Target, a bacterial GyrI-like small molecule binding domain-containing protein: MTKTDFKKTLKKFYNPKPKRYEIIEIPKMNFLMIDGKGVPGTSQAYIDSLAALYPLTYKLKFMAKAMDQDYVVPSLQALWWADDMNDFVAGNKHNWQWTLMLMQPEWITPDMVGQARVDVEAKKDAPKLLQNVRFEAYDEGMVAQYLHIGSYDDEGPVLKFMHKEFIPAEGYRMHGKHHEIYISDPRKVAAVKLKTILRHPVIVV

Starting binder, a nanobody, with both chains numbered sequentially: QVQLQESGGGLVQPGGSLRLSCAASGSASILAVVGWYRQPPGKQREWVATIIGKTFTLYADSVKGRFAISRDNAKNTVYLQMNDLKPEDTAVYYCNAELFGQESWGQGTQVTVSS

Co-folded model of the target and the binder:
Amino acid sequence: MTKTDFKKTLKKFYNPKPKRYEIIEIPKMNFLMIDGKGVPGTSQAYIDSLAALYPLTYKLKFMAKAMDQDYVVPSLQALWWADDMNDFVAGNKHNWQWTLMLMQPEWITPDMVGQARVDVEAKKDAPKLLQNVRFEAYDEGMVAQYLHIGSYDDEGPVLKFMHKEFIPAEGYRMHGKHHEIYISDPRKVAAVKLKTILRHPVIVV
Amino acid sequence: QVQLQESGGGLVQPGGSLRLSCAASGSASILAVVGWYRQPPGKQREWVATIIGKTFTLYADSVKGRFAISRDNAKNTVYLQMNDLKPEDTAVYYCNAELFGQESWGQGTQVTVSS
Repeated sequence: MTKTDFKKTLKKFYNPKPKRYEIIEIPKMNFLMIDGKGVPGTSQAYIDSLAALYPLTYKLKFMAKAMDQDYVVPSLQALWWADDMNDFVAGNKHNWQWTLMLMQPEWITPDMVGQARVDVEAKKDAPKLLQNVRFEAYDEGMVAQYLHIGSYDDEGPVLKFMHKEFIPAEGYRMHGKHHEIYISDPRKVAAVKLKTILRHPVIVV
Repeated sequence: QVQLQESGGGLVQPGGSLRLSCAASGSASILAVVGWYRQPPGKQREWVATIIGKTFTLYADSVKGRFAISRDNAKNTVYLQMNDLKPEDTAVYYCNAELFGQESWGQGTQVTVSS
């Protein structure tokens, strides 16, 4: 039957118009999440965390497909921070902390997650970090958002303008954690064509 | 763009075996999540098996214990070993790759199990 694609049904949040700064309210959504620390993309912790998220996510997808509620697994998302924000700004990536997360549609229930975890744990090839994956709602609220097209290294100027000019001009201040949504696979797409949604939660001054 | 090409289909007697291959284009990214689907005559496409990463596998109940999915990352290829084939396994078999919210499908390869 027809699969749900959240880039089509939730366009504001997962397929916004590119290269536009905006203030938008993000509704509460459910996620599979796993925390870690260290260099994004290359550390063993990062690699092992992805290896734990995806088996559970795909088990749930196929359980939902059996209920005639199939969907395209959404893009990978991450929250990023450092204990010392100077390390974050300076790019001292081995001190970065992160939450890797995959959005789960509203029809994925805690009972389904519990059953999927049992089923994945029972397999001989169960991921070693499976027990570190949690299922939680995340209510991000009001955010500044921008769909960046370009390399990850080119995000600096975008984030500087967002933080120092756009957010204050709109009457807000920053709150919470930096958030990225990886629309493009960096292994398949040239760096200058990568699409990444950049978000930062805000509150009224 | 990822191009997927299935091969290995054919005519086989009940109880026989076939191995299907799904090759990605040579410059493509490593396939993270690859699945096999099948469309029996006059029916809708149905899921068969999925491999995630190097070794994590999921199977539809109808093929569990008879089919085995595997991958060879050096060749950028995923295999479906089909054993103890039955007439109800007759279908066009499709390879599917999912990479961070994007899907690619192959053209399909016919498997016919005749008695």

Every structure and every gain, loss or null result described here is computed, not measured.

## I30T

What would you expect if I30T were applied to the binder and then tested against the target? Expect stronger binding: the mutant is predicted to beat the starting nanobody, our first reference, so Thr30 is carried forward. Position 30 sits in CDR1, the first binding loop. Ile30 has no steady contact with the target, and Thr30 only grazes the target's Arg187. With so little contact, the model explains the gain poorly. One possible reason is polarity, since a hydroxyl-bearing side chain suits a charged, watery edge better than a greasy one.

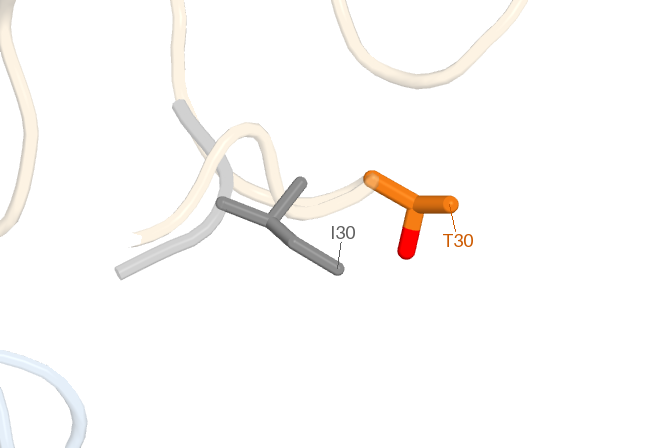
Close-up of I30T, with the binder's old side chain in gray and the new one in orange; target residues are blue in these views, but none is close enough to be drawn here. These views use one predicted model apiece and draw its polar contacts as dashes; only those that persist from model to model count as bonds in the text.

## S29I + T57S + L58D + F100Y

Is binding to the target preserved when S29I + T57S + L58D + F100Y go in together? No, it is predicted to fall sharply, and the reference stays as it was. In that reference, Ser29 in CDR1 has no steady contact. In CDR2, the backbone of Thr57 hydrogen-bonds to the target's Lys123, and Leu58 lies against Tyr58 and Lys59. In CDR3, Phe100 covers Ser184, Asp185 and Pro186. The mutant yields no trustworthy arrangement, so its new contacts can't be read. Placing a charged Asp where greasy Leu58 meets an aromatic ring may hurt, but four substitutions arrive at once and none can be singled out.

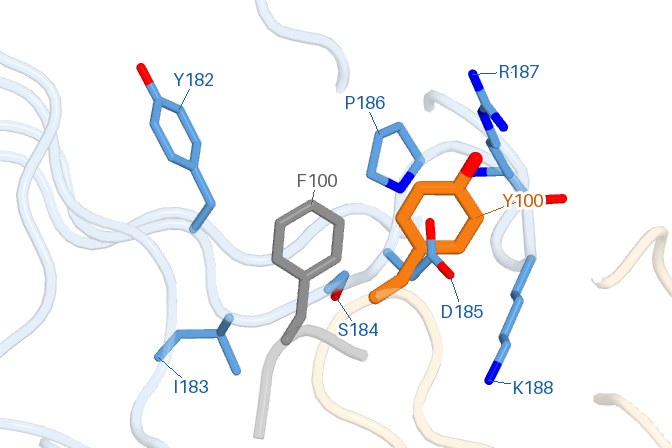
Close-up of F100Y from the four-substitution mutant, with target residues Tyr182 to Lys188 drawn.

## T30V

Give me a call on T30V: keep, cut, or indifferent? Cut; binding is predicted to worsen, and Thr30 stays. Here is the puzzle: Val30 makes fuller contact with the target's Arg187 than Thr30 does. More contact, then, is not automatically better contact. Val and Thr are nearly the same size, so the likely difference is polarity: a purely greasy side chain gives a charged Arg little in return. That reading also fits the earlier result with Ile30.

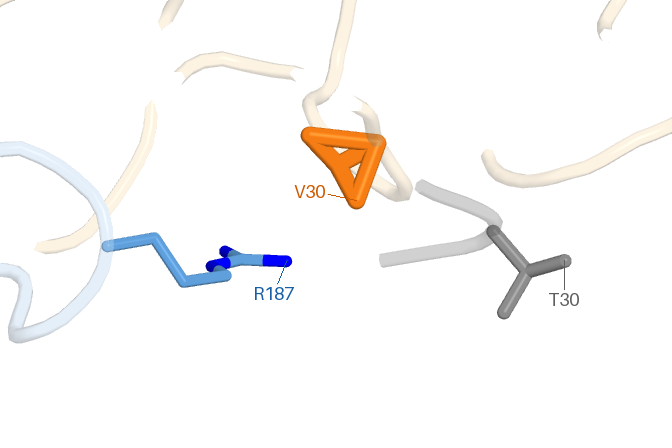
Close-up of T30V beside the target's Arg187.

## F100L

Is it correct to say that the F100L mutant outperforms the reference in binding the target? Incorrect; it is predicted to underperform badly, and Phe100 remains. This CDR3 residue lies over the target's Ser184, Asp185 and Pro186, while its backbone hydrogen-bonds to Ser75. No reliable pose emerges for Leu100. Leu is still greasy but smaller and not aromatic, so lost coverage is a plausible cause. Notice that this verdict belongs to the present reference, with its present neighbors.

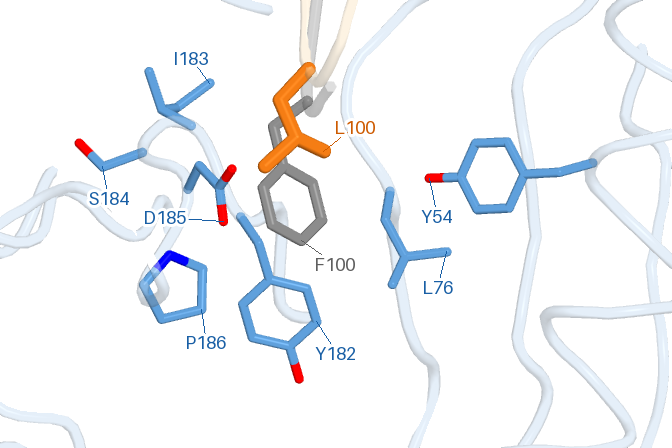
Close-up of F100L, with target residues including Tyr54, Leu76, Ser184, Asp185 and Pro186.

## T50P

For a report that needs a short answer: what is the expected effect of T50P on binding? It is expected to diminish binding severely, so Thr50 is kept. Position 50 opens CDR2, where Thr50 rests against the target's Phe62. With Pro50 the prediction offers no dependable pose. Proline is a rigid residue, and it may disturb the local backbone that presents the rest of this loop. That is an inference; without a pose, the contacts can't confirm it.

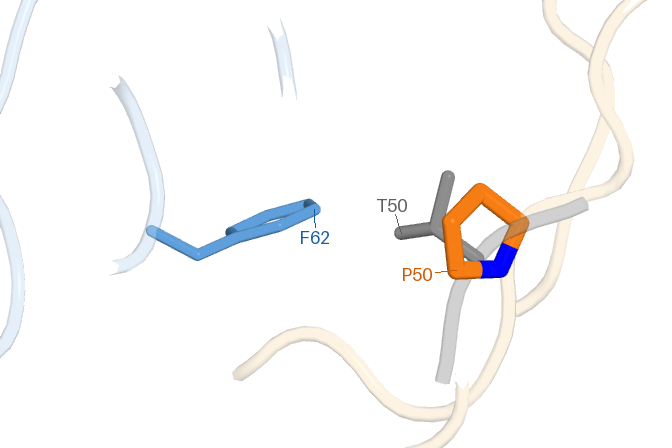
Close-up of T50P beside the target's Phe62.

## S27R + L31Y + E98R + G101P

What would you expect if S27R + L31Y + E98R + G101P were applied together and tested against the target? Expect much weaker binding; the reference is unchanged. In CDR1, Ser27 lightly meets the target's Arg187 and Leu31 lies against it. In CDR3, Glu98 forms a salt bridge with Lys3 and hydrogen-bonds to Tyr58, while the backbone of Gly101 hydrogen-bonds to Lys7. The mutant has no credible pose. Arg98 would set positive charge against positive Lys3, a likely source of trouble, yet the group can't tell us how much each substitution contributes.

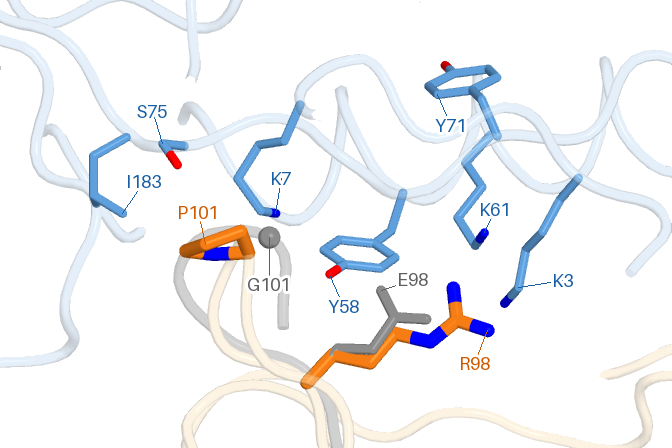
Close-up of G101P and E98R from the four-substitution mutant, with target residues including Lys3, Lys7, Tyr58 and Lys61.

## T55Y

Is binding to the target preserved in the T55Y mutant? No, it is predicted to drop steeply, and Thr55 stays. This CDR2 residue only brushes the target's Asp125. You might hope that a large aromatic ring would turn a glancing contact into a solid one. The prediction instead loses any convincing pose. Bulk is the obvious suspect, because Tyr is far larger than Thr and may not fit this spot.

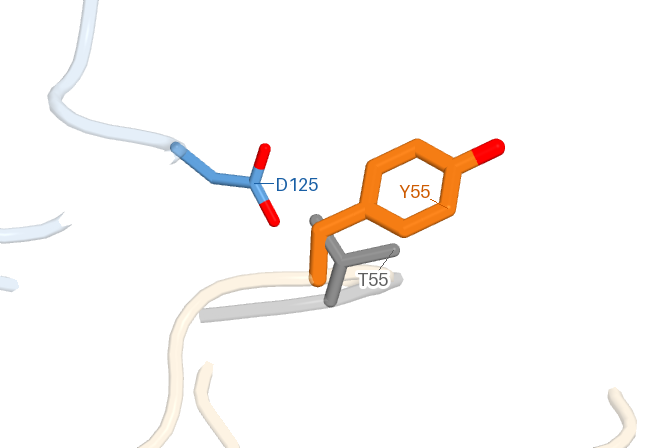
Close-up of T55Y beside the target's Asp125.

## Q102E

Give me a call on Q102E: keep, cut, or indifferent? Keep; binding is predicted to improve, and Glu102 joins the reference. In CDR3, Gln102 lightly touches the target's Ile183. Glu102 touches Ile183 as well and also comes near Lys7. Gln and Glu are close in size, so the change is mostly one of charge, and a negative side chain beside a positive Lys is a reasonable explanation. The model does show a cost: the hydrogen bond from Gly101's backbone to Lys7 disappears.

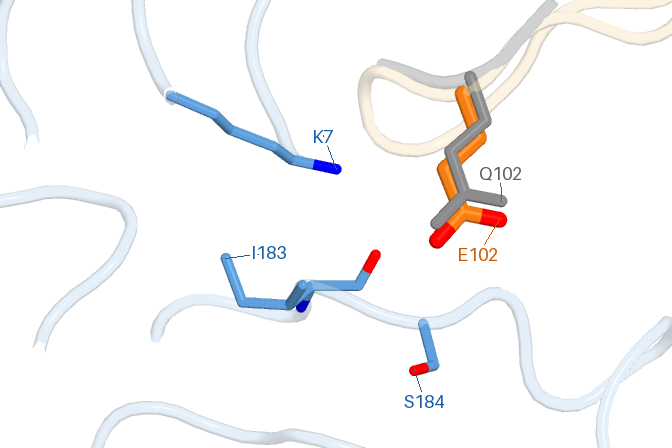
Close-up of Q102E, with target residues Lys7, Ile183 and Ser184.

## E103R

Is it correct to say that the E103R mutant outperforms the reference in binding the target? Incorrect; it is predicted to do far worse, and Glu103 is retained. At the end of CDR3, Glu103 forms a salt bridge with the target's Lys3. Arg103 reverses the charge, so attraction would probably become repulsion. The mutant gives no pose firm enough to show where the new side chain goes.

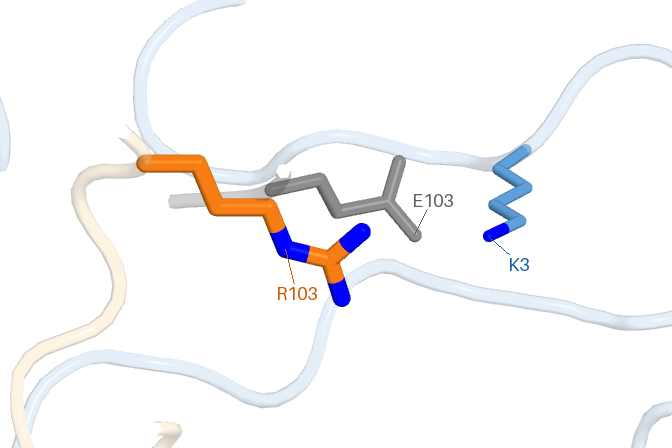
Close-up of E103R beside the target's Lys3.

## A32E

Another short answer for the report: what is the expected effect of A32E on binding? It is expected to enhance binding, and Glu32 enters the reference. Ala32, in CDR1, just grazes the target's Arg187; Glu32 just grazes Lys188. Neither contact is substantial, but this edge of the target is rich in positive charge. A negative side chain here is likely to be drawn toward it, much as Glu102 may be toward Lys7.

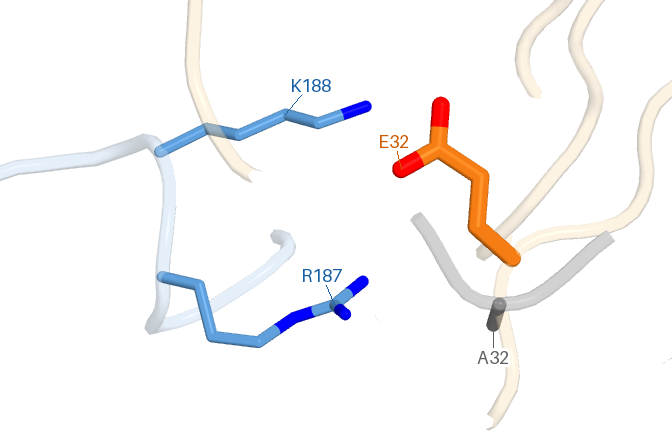
Close-up of A32E, with target residues Arg187 and Lys188.

## G101T

What would you expect if G101T were applied to the binder and then tested against the target? Expect much weaker binding; Gly101 stays. Yet look at the contacts. Gly101 only skims the target's Lys7 and the stretch from Val72 to Ser75, whereas Thr101 hydrogen-bonds to Lys7 and lies against Val72 and Pro74. Why would added contacts accompany such a loss? Perhaps this tight spot has no room for a side chain without strain, though the contacts themselves don't show it.

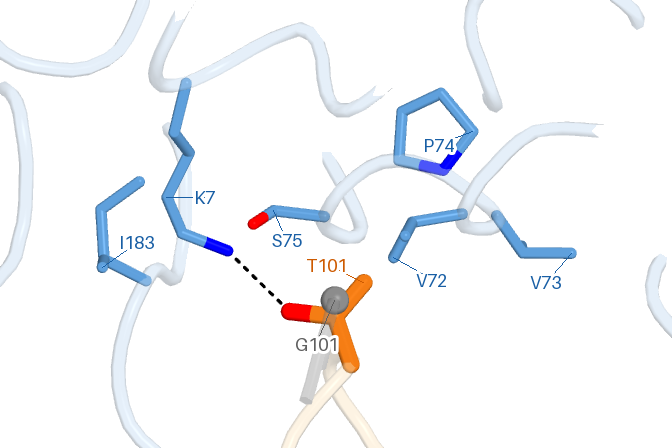
Close-up of G101T, with target residues Lys7, Val72, Val73, Pro74, Ser75 and Ile183.

## I52V

Is binding to the target preserved in the I52V mutant? Yes, it is predicted to be essentially unchanged, so the reference keeps Ile52. This CDR2 side chain sits against the target's Tyr54, Pro55 and Tyr58, and Val52 meets the same three residues. Both side chains are greasy and branched, and Val is just slightly smaller, which plausibly explains the tie. The binder's Leu31 also gains contact with Tyr54, with no clear benefit.

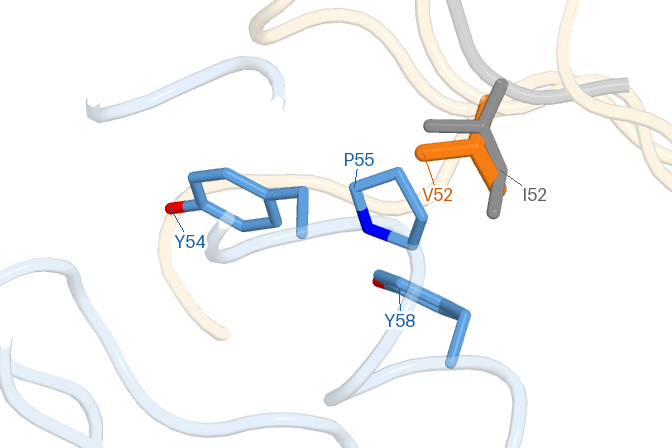
Close-up of I52V, with target residues Tyr54, Pro55 and Tyr58.

## E103D

Give me a call on E103D: keep, cut, or indifferent? Cut; binding is predicted to worsen greatly, and Glu103 survives again. Asp has the same charge as Glu, and the model still draws a salt bridge to the target's Lys3. The listed contacts therefore don't explain the loss. Asp is shorter, so reach may matter as well as charge, but that remains a guess.

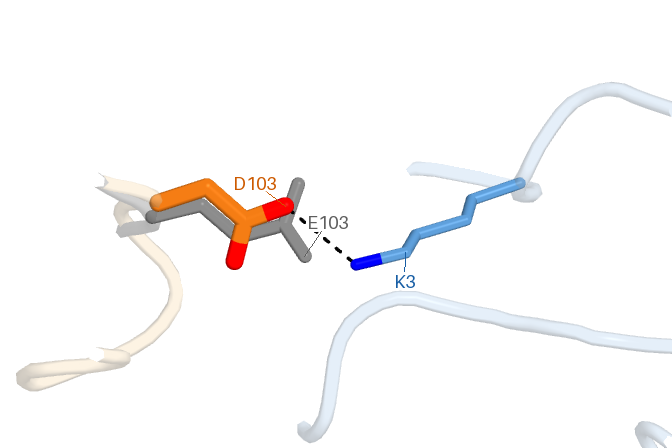
Close-up of E103D beside the target's Lys3.

## E32I + T50R + E98M + F100Y

Is it correct to say that the E32I + T50R + E98M + F100Y mutant outperforms the reference? Incorrect; it is predicted to fall far behind, and nothing carries forward. The reference has Glu32 near the target's Lys188, Thr50 against Phe62, Glu98 hydrogen-bonded to Tyr58, and Phe100 across Tyr182, Ser184, Asp185 and Pro186. No usable pose replaces these. Two negative charges vanish from a binder facing many Lys and Arg residues, which may contribute, but the blame can't be divided among the four.

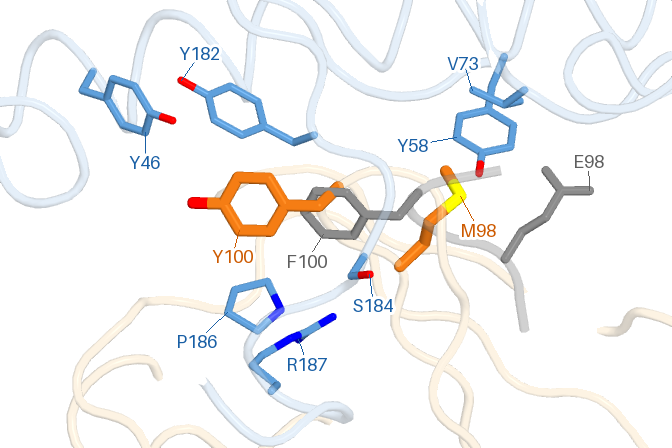
Close-up of F100Y and E98M from the four-substitution mutant, with target residues including Tyr58, Val73, Tyr182, Ser184 and Pro186.

## G101D

Short answer, please: what is the expected effect of G101D on binding? It is expected to diminish binding strongly, and Gly101 stays once more. Asp101 does lie against the target's Lys7 and Pro74, and its negative charge near Lys7 sounds promising. Even so, the prediction is poor, as it is for Thr101. The shared feature is a side chain where Gly has none, so size is the likelier problem.

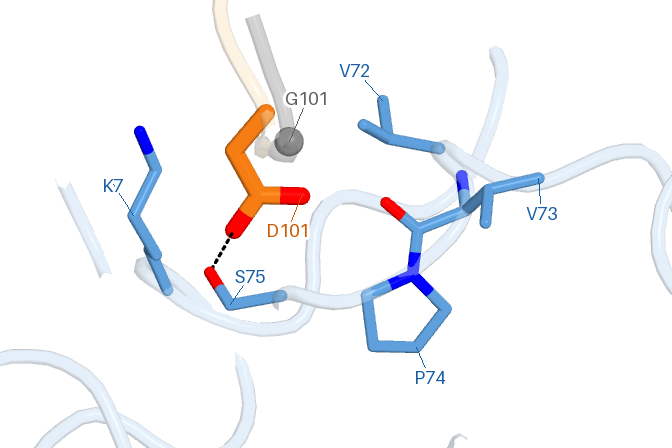
Close-up of G101D, with target residues Lys7, Val72, Val73, Pro74 and Ser75.

## I52F + F56D + L99I + F100Y

What would you expect if I52F + F56D + L99I + F100Y were applied together? Expect far weaker binding; the reference stands. Here the model does offer a pose, but a shifted one. Phe52 leaves the target's Tyr54, Pro55 and Tyr58 for Lys61, Phe62 and Lys65. Asp56 gains a salt bridge with Lys123 in place of Phe56's broad contact with Pro55, Val120, Lys123 and Asp125. Ile99 loses Leu99's contact with Tyr54, while Tyr100 still covers the Tyr182 to Pro186 stretch. Elsewhere, binder Trp47 loses Phe62, and binder Glu98 ends up near Asp70, a like charge. The larger Phe52 may help force the shift, but the substitutions can't be separated.

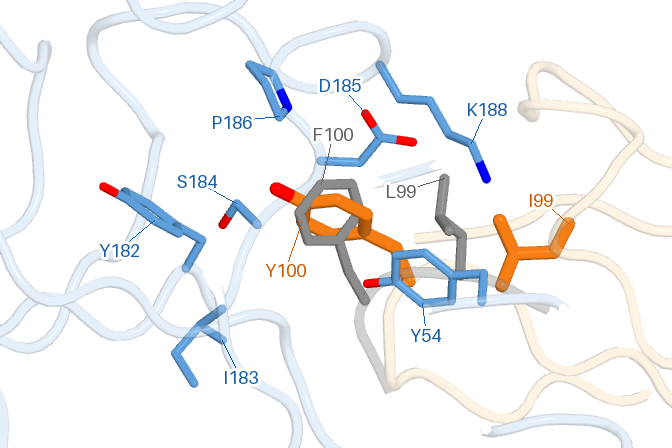
Close-up of F100Y and L99I from the four-substitution mutant, with target residues including Tyr54, Tyr182, Asp185, Pro186 and Lys188.

## L31Y + I52V + T55S + F100L

Is binding to the target preserved in the L31Y + I52V + T55S + F100L mutant? Preserved and improved, by prediction, so all four substitutions enter the reference. Tyr31 now lies against the target's Leu50 and Tyr54, where Leu31 had no steady contact. Val52 keeps its three partners, and Ser55 still only brushes Asp125. Leu100 trades the Tyr182 to Pro186 surface for Leu76 and Asp185. Tyr31's new aromatic contact may help, and F100L, so poor alone on an earlier reference, is evidently tolerated in this company. Which substitution earns the gain is unknown.

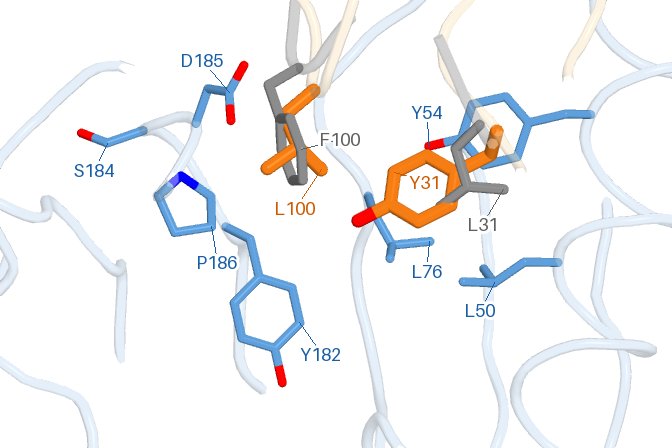
Close-up of F100L and L31Y from the four-substitution mutant, with target residues including Leu50, Tyr54, Leu76, Ser184 and Asp185.

## V33A

Give me a call on V33A: keep, cut, or indifferent? Keep; binding is predicted to improve, and Ala33 joins the reference. This CDR1 residue touches the target's Tyr58 both before and after. The visible changes lie nearby: the backbones of Ser25 and Ser27 now hydrogen-bond to Lys188, although Ser27's backbone bond to Arg187 is lost. A smaller side chain may let the loop settle differently, but the contacts only hint at this.

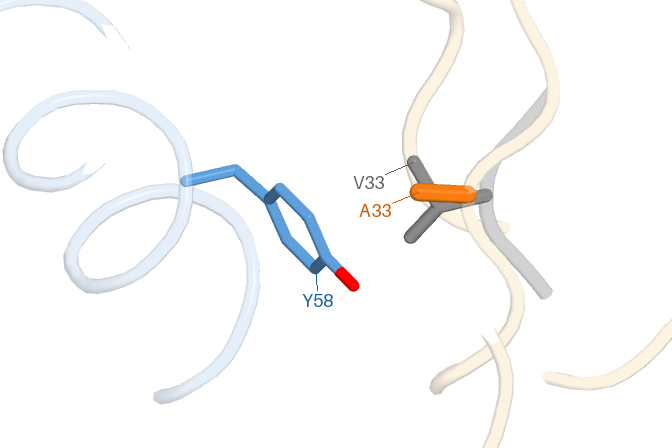
Close-up of V33A beside the target's Tyr58.

## What this target wants from a binder

The V33A mutant is the overall best, and it is predicted to bind far better than the starting nanobody: QVQLQESGGGLVQPGGSLRLSCAASGSASTYEAVGWYRQPPGKQREWVATIVGKSFTLYADSVKGRFAISRDNAKNTVYLQMNDLKPEDTAVYYCNAELLGEESWGQGTQVTVSS

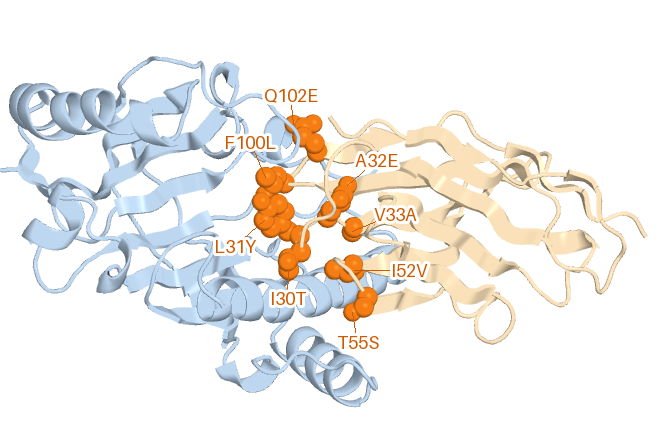
The whole complex, with the target in pale blue, the binder in pale orange and the side chains that differ from the start as orange spheres.

So what do the predictions favor? First, negative charge facing the target's Lys residues. Glu103 pairs with Lys3, and neither Arg nor the shorter Asp replaces it. Glu102 pairs with Lys7, and Glu32 with Lys188. Glu98 bridges Lys3 and Lys61; it is replaced only within losing groups, so its importance is likely but not isolated.

Second, greasy CDR2 side chains of the right size. At 52, Val and Ile are interchangeable against Tyr54, Pro55 and Tyr58, while Phe appears only in a losing group. Phe56 and Leu58 also cover the target, and their swaps to Asp occur only in losing groups.

Third, restraint where space seems short. Position 101 favors Gly: Thr and Asp each fail alone, and Pro fails in a group. Position 55 accepts Thr or Ser but not Tyr, 33 prefers Ala to Val, and 50 favors Thr over Pro. At 30, polar Thr beats both Ile and Val.

Finally, judge positions 31 and 100 in context. Tyr31 and Leu100 succeed together in one group, yet L31Y also appears in a losing group and F100L fails alone on an earlier reference. Avoid reversed charge at 103, added bulk at 55 and any side chain at 101, and don't assume that more contacts mean better predicted binding.